Student: A glutamate sits between two isoleucines on a strand of this target, the ribosomal subunit interface protein from Candidatus Curtissbacteria. The target sequence is: MKVSITAIHLKEFPKAKEYAQSKIESLAKYHPHLEAVNVRLIGKKSHRGQEQDYYCELIIHIPKHRIEILDSERAINKAIDKAIERAKKTLVRYKEKGISKKHKAAIRAKTVRRI

The starting nanobody is: QVQLQESGGGLVQAGGSLRLSCAAAGRTSRNHFMGWFRQAPGKEREFVGTMFLIRDTPYYADSVKGRFIISRDNAKNTVYLQMNSLKPEDTAVYYCAAGEVFFDSDGEPDYWGQGTQVTVSS

How do they meet?

Tutor: With each chain numbered sequentially, that glutamate is Glu68. The binder's CDR3 loop pairs with its backbone and reaches a neighbouring helix, while CDR1 and CDR2 rest against the strands. All structures and binding effects here are model predictions, and experiments might disagree. Each variant is compared with the parent sequence, the best design up to that point.

Student: How does Phe52Asn, in CDR2, stack up?

Tutor: Far behind in predicted binding. The binder's Phe52 lies against target Glu68, and with asparagine the complex cannot be placed reliably. The ring probably supports this arrangement in a way a small amide cannot.

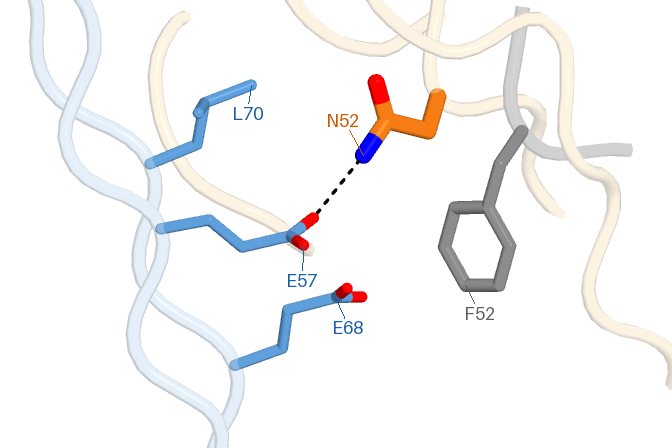
Phe52Asn near target Glu57, Glu68 and Leu70, with the old side chain gray, the new one orange and target residues blue. Each close-up shows one of several predicted models, with close polar atoms joined by dashes; the discussion ignores those that don't recur across predictions.

Student: Is Ile54Leu + Phe102His + Phe103Trp better, worse or a tie?

Tutor: Much worse, by prediction. In the parent, Ile54 touches target Leu70, Phe102 pairs with the backbone of Glu68, and Phe103 nestles among Ile62, His65, Ile67, Thr90 and Tyr94. The variant has no dependable binding mode. Tryptophan might crowd that pocket, but no single edit can be blamed.

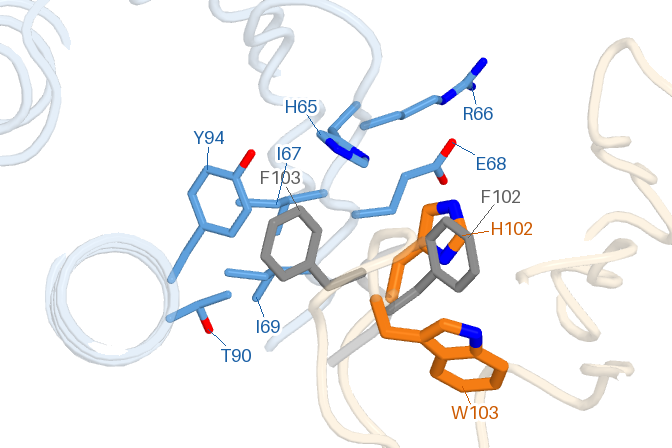
Phe103Trp and Phe102His, overlaid on the parent's pose, near target Ile67, Glu68 and Tyr94.

Student: What does Phe102Glu do to affinity?

Tutor: Predicted affinity decreases sharply, and the placement becomes uncertain. Glutamate could still make the backbone hydrogen bond, but it removes the ring lying against target Glu68 and may repel that acid.

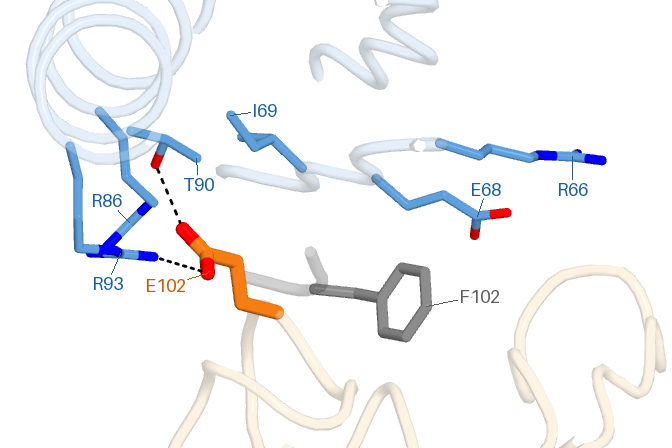
Phe102Glu near target Arg66, Glu68 and Ile69.

Student: How would you categorise His32Thr, in CDR1?

Tutor: Strongly affinity-reducing in the model. The binder's His32 spans target Glu68, Ile69 and Leu70, and the variant finds no settled position. Threonine may be too short to cover that stretch.

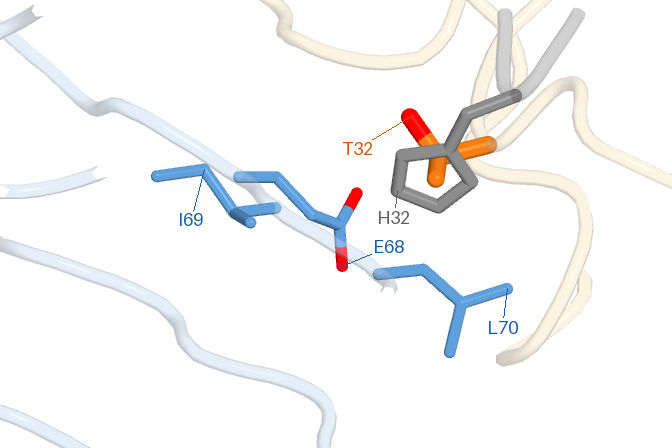
His32Thr beside target Glu68, Ile69 and Leu70.

Student: Does Arg55Gln + Phe103Leu + Asp104Ala raise, lower or preserve binding?

Tutor: It lowers predicted binding greatly, leaving no trustworthy pose. Binder Arg55 forms salt bridges with target Glu57 and Glu68, Phe103 fills the pocket, and Asp104 hydrogen-bonds to His65 and Arg66. Two charges and a ring go together, so their costs cannot be separated.

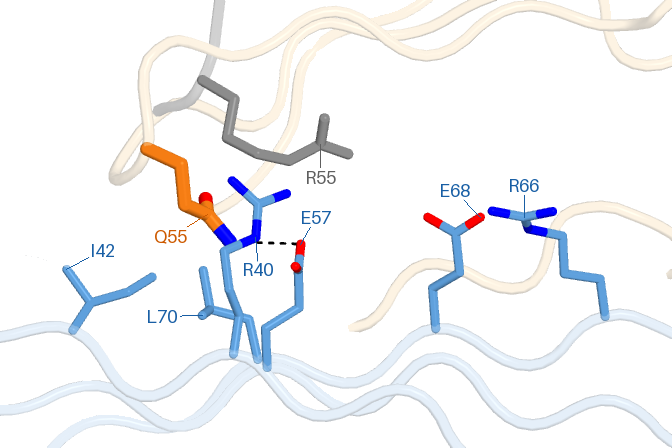
Arg55Gln near target Arg40, Glu57 and Glu68.

Student: Where does Phe52Leu + Phe102His + Phe103Thr stand?

Tutor: Well behind the parent in the predictions, with its docking unresolved. Both phenylalanines against target Glu68 are replaced, as is the one in the pocket. Losing so much nonpolar surface at once is a plausible cause.

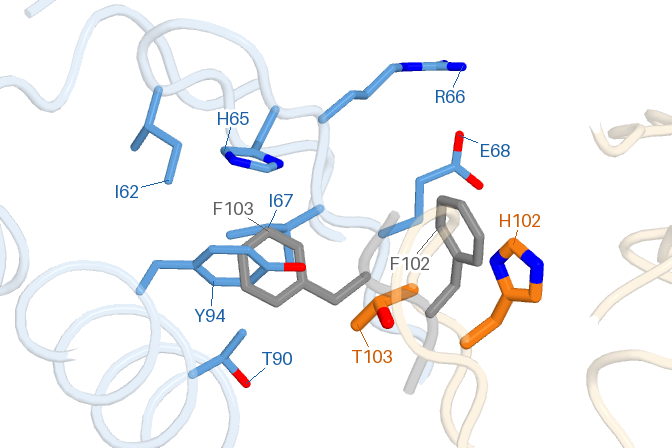
Phe103Thr and Phe102His near target Ile67, Glu68 and Tyr94.

Student: How would you tag Tyr59Trp?

Tutor: Worse, as computed, though less severely. Tyr59 in CDR2 leans on target Arg66. Tryptophan often stacks well with arginine, but here the pose becomes doubtful, perhaps because the larger ring fits poorly.

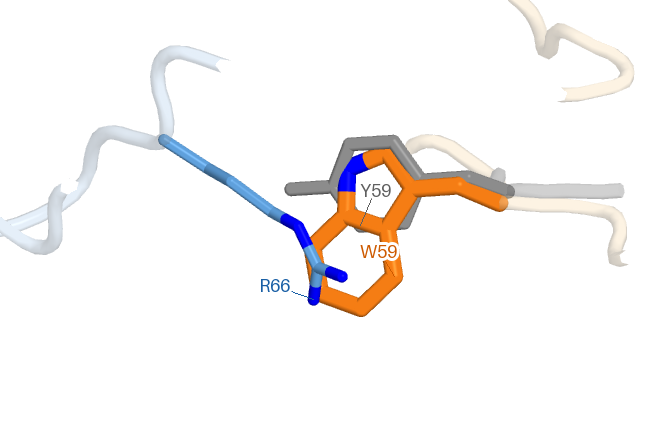
Tyr59Trp beside target Arg66.

Student: What is the effect of Ile54Pro + Phe102Tyr + Ser105Thr?

Tutor: Expected affinity falls steeply, and no convincing complex emerges. In the parent these positions meet target Leu70, Glu68 and His65, respectively. Proline could distort CDR2, but the other edits may also contribute.

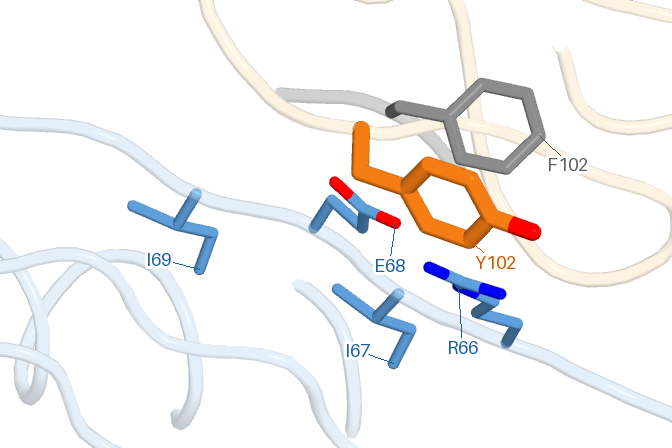
Phe102Tyr, overlaid on the parent's pose, near target Arg66 and Glu68.

Student: Which category does Ile54Leu alone fall into?

Tutor: Affinity-enhancing, by prediction, so it enters the parent sequence. Both side chains touch target Leu70, and leucine, branching farther from the backbone, may fit it more snugly. The earlier loss with Ile54Leu therefore probably involved the accompanying CDR3 edits.

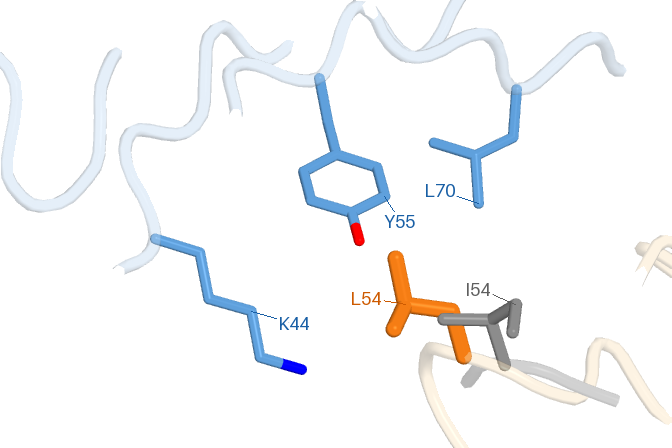
Ile54Leu near target Lys44, Tyr55 and Leu70.

Student: What does Pro109Tyr do to binding?

Tutor: It roughly preserves modelled binding. Neither residue at this CDR3 position makes lasting contact with the target, and the parent keeps proline.

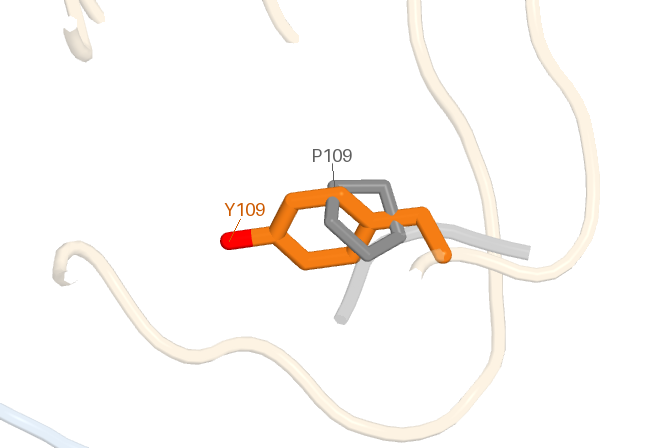
Pro109Tyr, with no target residue close enough to draw.

Student: How does Phe52Asn compare now that Leu54 is present?

Tutor: Far behind again in predicted binding. The ring against target Glu68 is gone and the pose is unreliable, so Leu54 evidently does not compensate.

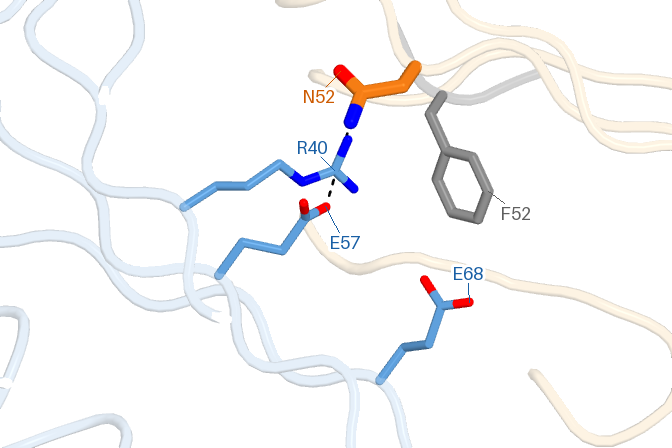
Phe52Asn near target Arg40, Glu57 and Glu68.

Student: Better, worse or a tie for Phe103Ser?

Tutor: Much worse, the model predicts. Serine touches target Tyr94 and hydrogen-bonds to it, but gives up the ring's contacts with Ile62, His65, Ile67 and Thr90. In this setting, the polar bond apparently cannot repay an emptied pocket.

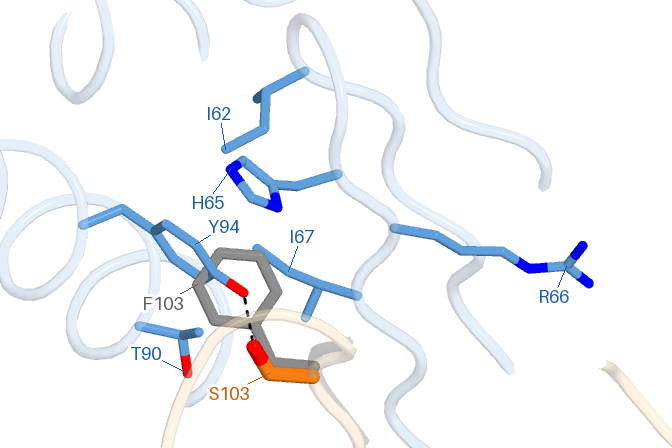
Phe103Ser among target Ile62, His65, Ile67, Thr90 and Tyr94.

Student: How does affinity respond to Phe52Asn + Glu100Lys + Phe103Ser?

Tutor: Predicted affinity increases, and this becomes the parent sequence. The binder shifts on the target. Asn52 hydrogen-bonds to target Glu57, while Ser103 touches Ile67 and bonds to Tyr94. Binder position 100 trades its salt bridge with Arg86 for one with Asp71, plus a backbone bond to Leu70, although the lysine sits near Arg86's like charge.

In CDR1, Phe33 now covers target Glu68, Ile69 and Leu70, as His32 withdraws from the first two. Binder Arg55 also escapes the like charge of Arg66. Two of these edits lose badly alone, so the shift probably changes what their positions need. Glu100Lys is not isolated, so the credit belongs to the combination.

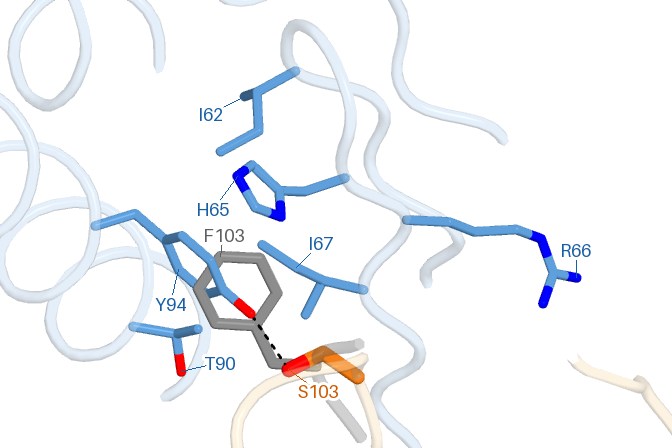
Phe103Ser near target His65, Ile67 and Tyr94.

Student: How do you classify Asn31Val + Phe102Gln + Asp104Glu?

Tutor: Affinity-neutral, as modelled, and the parent stays. Binder position 31 has no steady contact either way, and Gln102 keeps the backbone bond to target Glu68. Glu104 retains the hydrogen bond to His65 but loses the one to Tyr94, while binder Asn52 gains one to Glu68. Gains and losses may cancel.

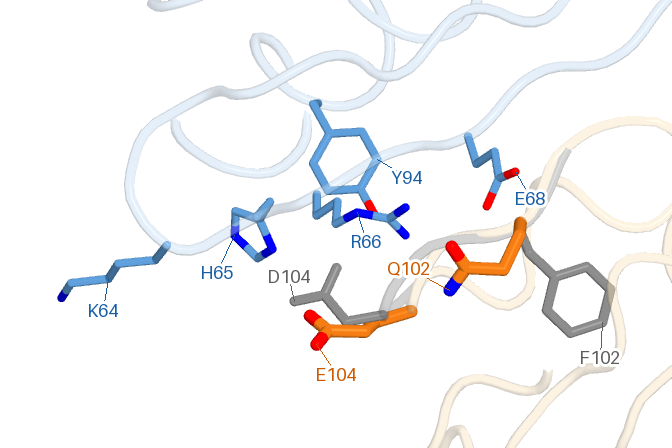
Asp104Glu and Phe102Gln near target His65, Glu68 and Tyr94.

Student: Does Phe102Gln by itself raise, lower or preserve binding?

Tutor: It preserves predicted binding and is not kept. The backbone pairing survives, Gln102 hydrogen-bonds to target Arg66, and Asn52 again reaches Glu68, without net benefit. Since the shift, Phe102's ring no longer rests on Glu68, which may explain why it is replaceable.

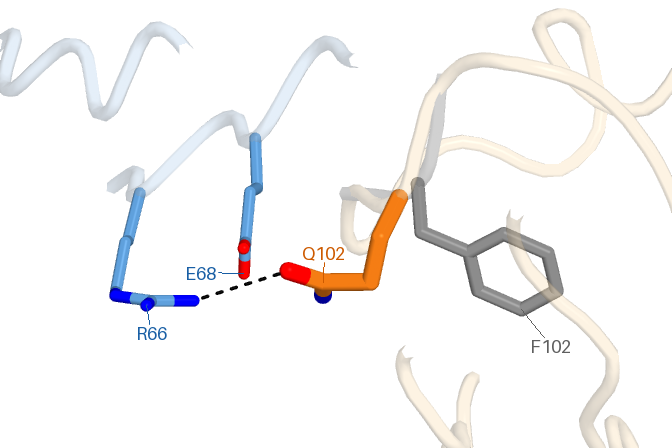
Phe102Gln beside target Arg66 and Glu68.

Student: How does Gly107Asp stack up?

Tutor: Ahead in the predictions, and it joins the parent sequence. Glycine at this CDR3 position has no stable contact, whereas aspartate forms a salt bridge with Lys97 on the target's helix. That charge pairing is the likely source of the gain.

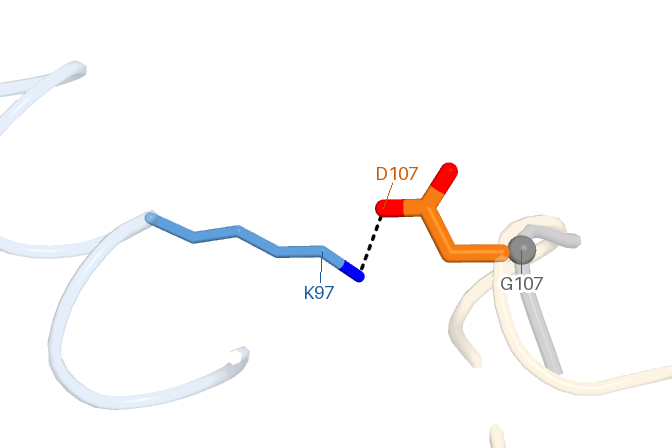
Gly107Asp beside target Lys97.

Student: What tag does Asp56Gly get?

Tutor: A predicted tie. This CDR2 position does not engage the target steadily with either residue, so the parent retains aspartate.

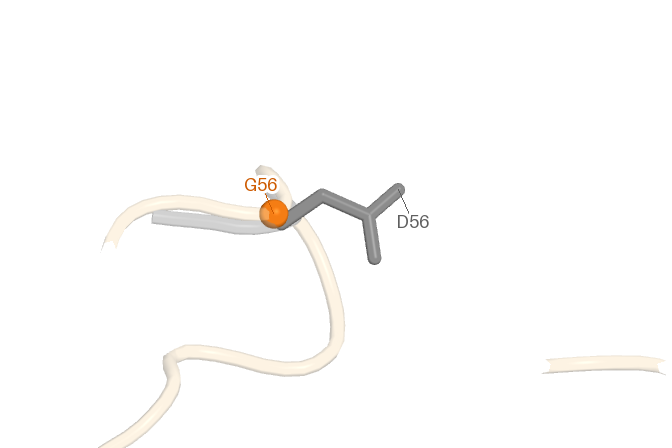
Asp56Gly, with no target residue close enough to draw.

Student: What happens to affinity with Ser103Val?

Tutor: Computed affinity decreases markedly. Valine still touches target Ile67 and Tyr94 but has no hydroxyl to bond with the tyrosine. Binder Asp104 and Ser105 also lose their hydrogen bonds to Tyr94, and Glu108 loses its bond to Thr90. In the shifted pose, serine seems to organise a polar network across the loop.

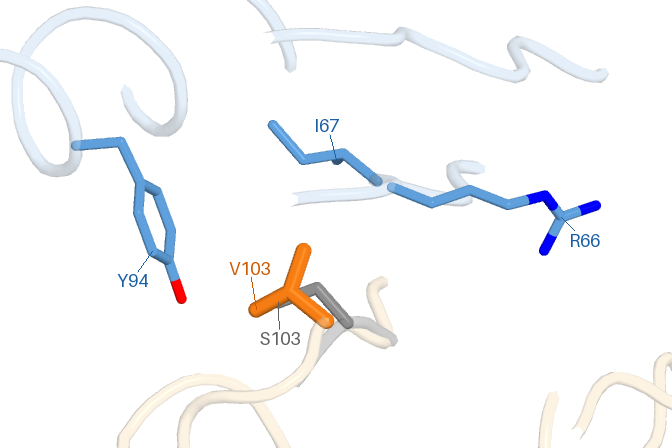
Ser103Val near target Arg66, Ile67 and Tyr94.

Student: And the category for Asn31Val alone?

Tutor: Affinity-enhancing, according to the prediction, and it is carried forward. Neither residue at this CDR1 position touches the target consistently, so the contacts do not explain the gain. The earlier tie involving this edit had two other edits and a different parent.

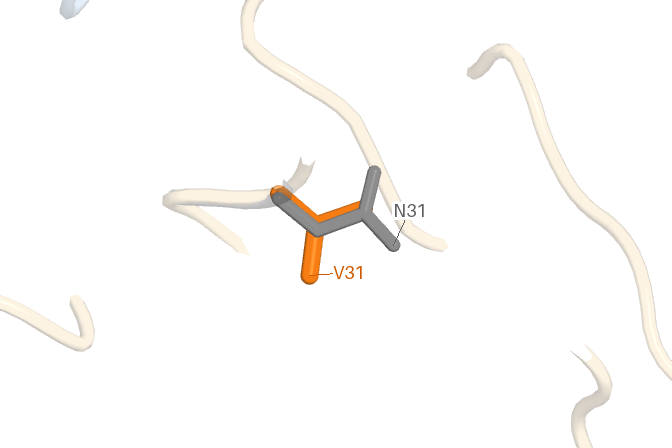
Asn31Val, with no target residue close enough to draw.

Student: Which design is best overall?

Tutor: The one carrying Asn31Val + Phe52Asn + Ile54Leu + Glu100Lys + Phe103Ser + Gly107Asp. It is predicted to bind far better than the start, with a confidently modelled interface. Its sequence is: QVQLQESGGGLVQAGGSLRLSCAAAGRTSRVHFMGWFRQAPGKEREFVGTMNLLRDTPYYADSVKGRFIISRDNAKNTVYLQMNSLKPEDTAVYYCAAGKVFSDSDDEPDYWGQGTQVTVSS

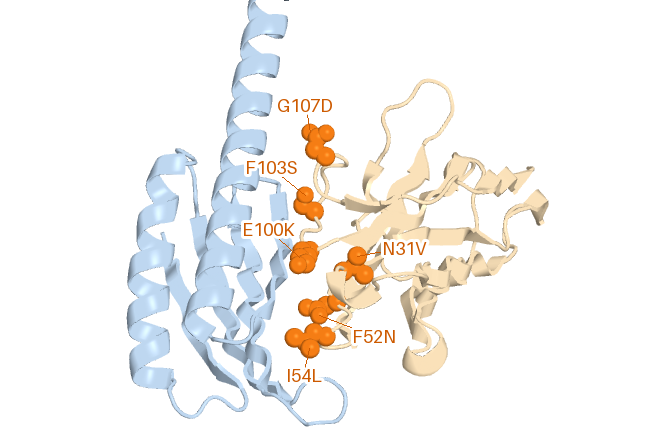
The final complex, with the target pale blue, the binder pale orange and side chains that differ from the start as orange spheres.

Student: So what does this target want from a binder?

Tutor: The predictions favor backbone pairing along its strand, from binder positions 100 and 102 to target Leu70 and Glu68. Nonpolar side chains cover the surrounding surface: Phe33 over Ile69 and Leu70, Val101 against Ile69, Leu54 against Tyr55 and Leu70, and Tyr59 against Arg66.

Around that core, they favor complementary polar groups. Binder Asn52 and Arg55 meet target Glu57, and Lys100 meets Asp71. The basic helix suits acids, with Asp107 at target Lys97 and Glu108 at Arg93. Target Tyr94 suits a small hydroxyl at binder position 103, supported by Asp104 and Ser105.

In the starting pose, the predictions argue against shrinking His32, enlarging Tyr59, putting an acid at 102, or swapping Phe52 or Phe103 singly for a small polar residue. In the shifted pose, they argue against valine at 103. The polar residues at 52 and 103 are favored as a set with Lys100, so carry the three together.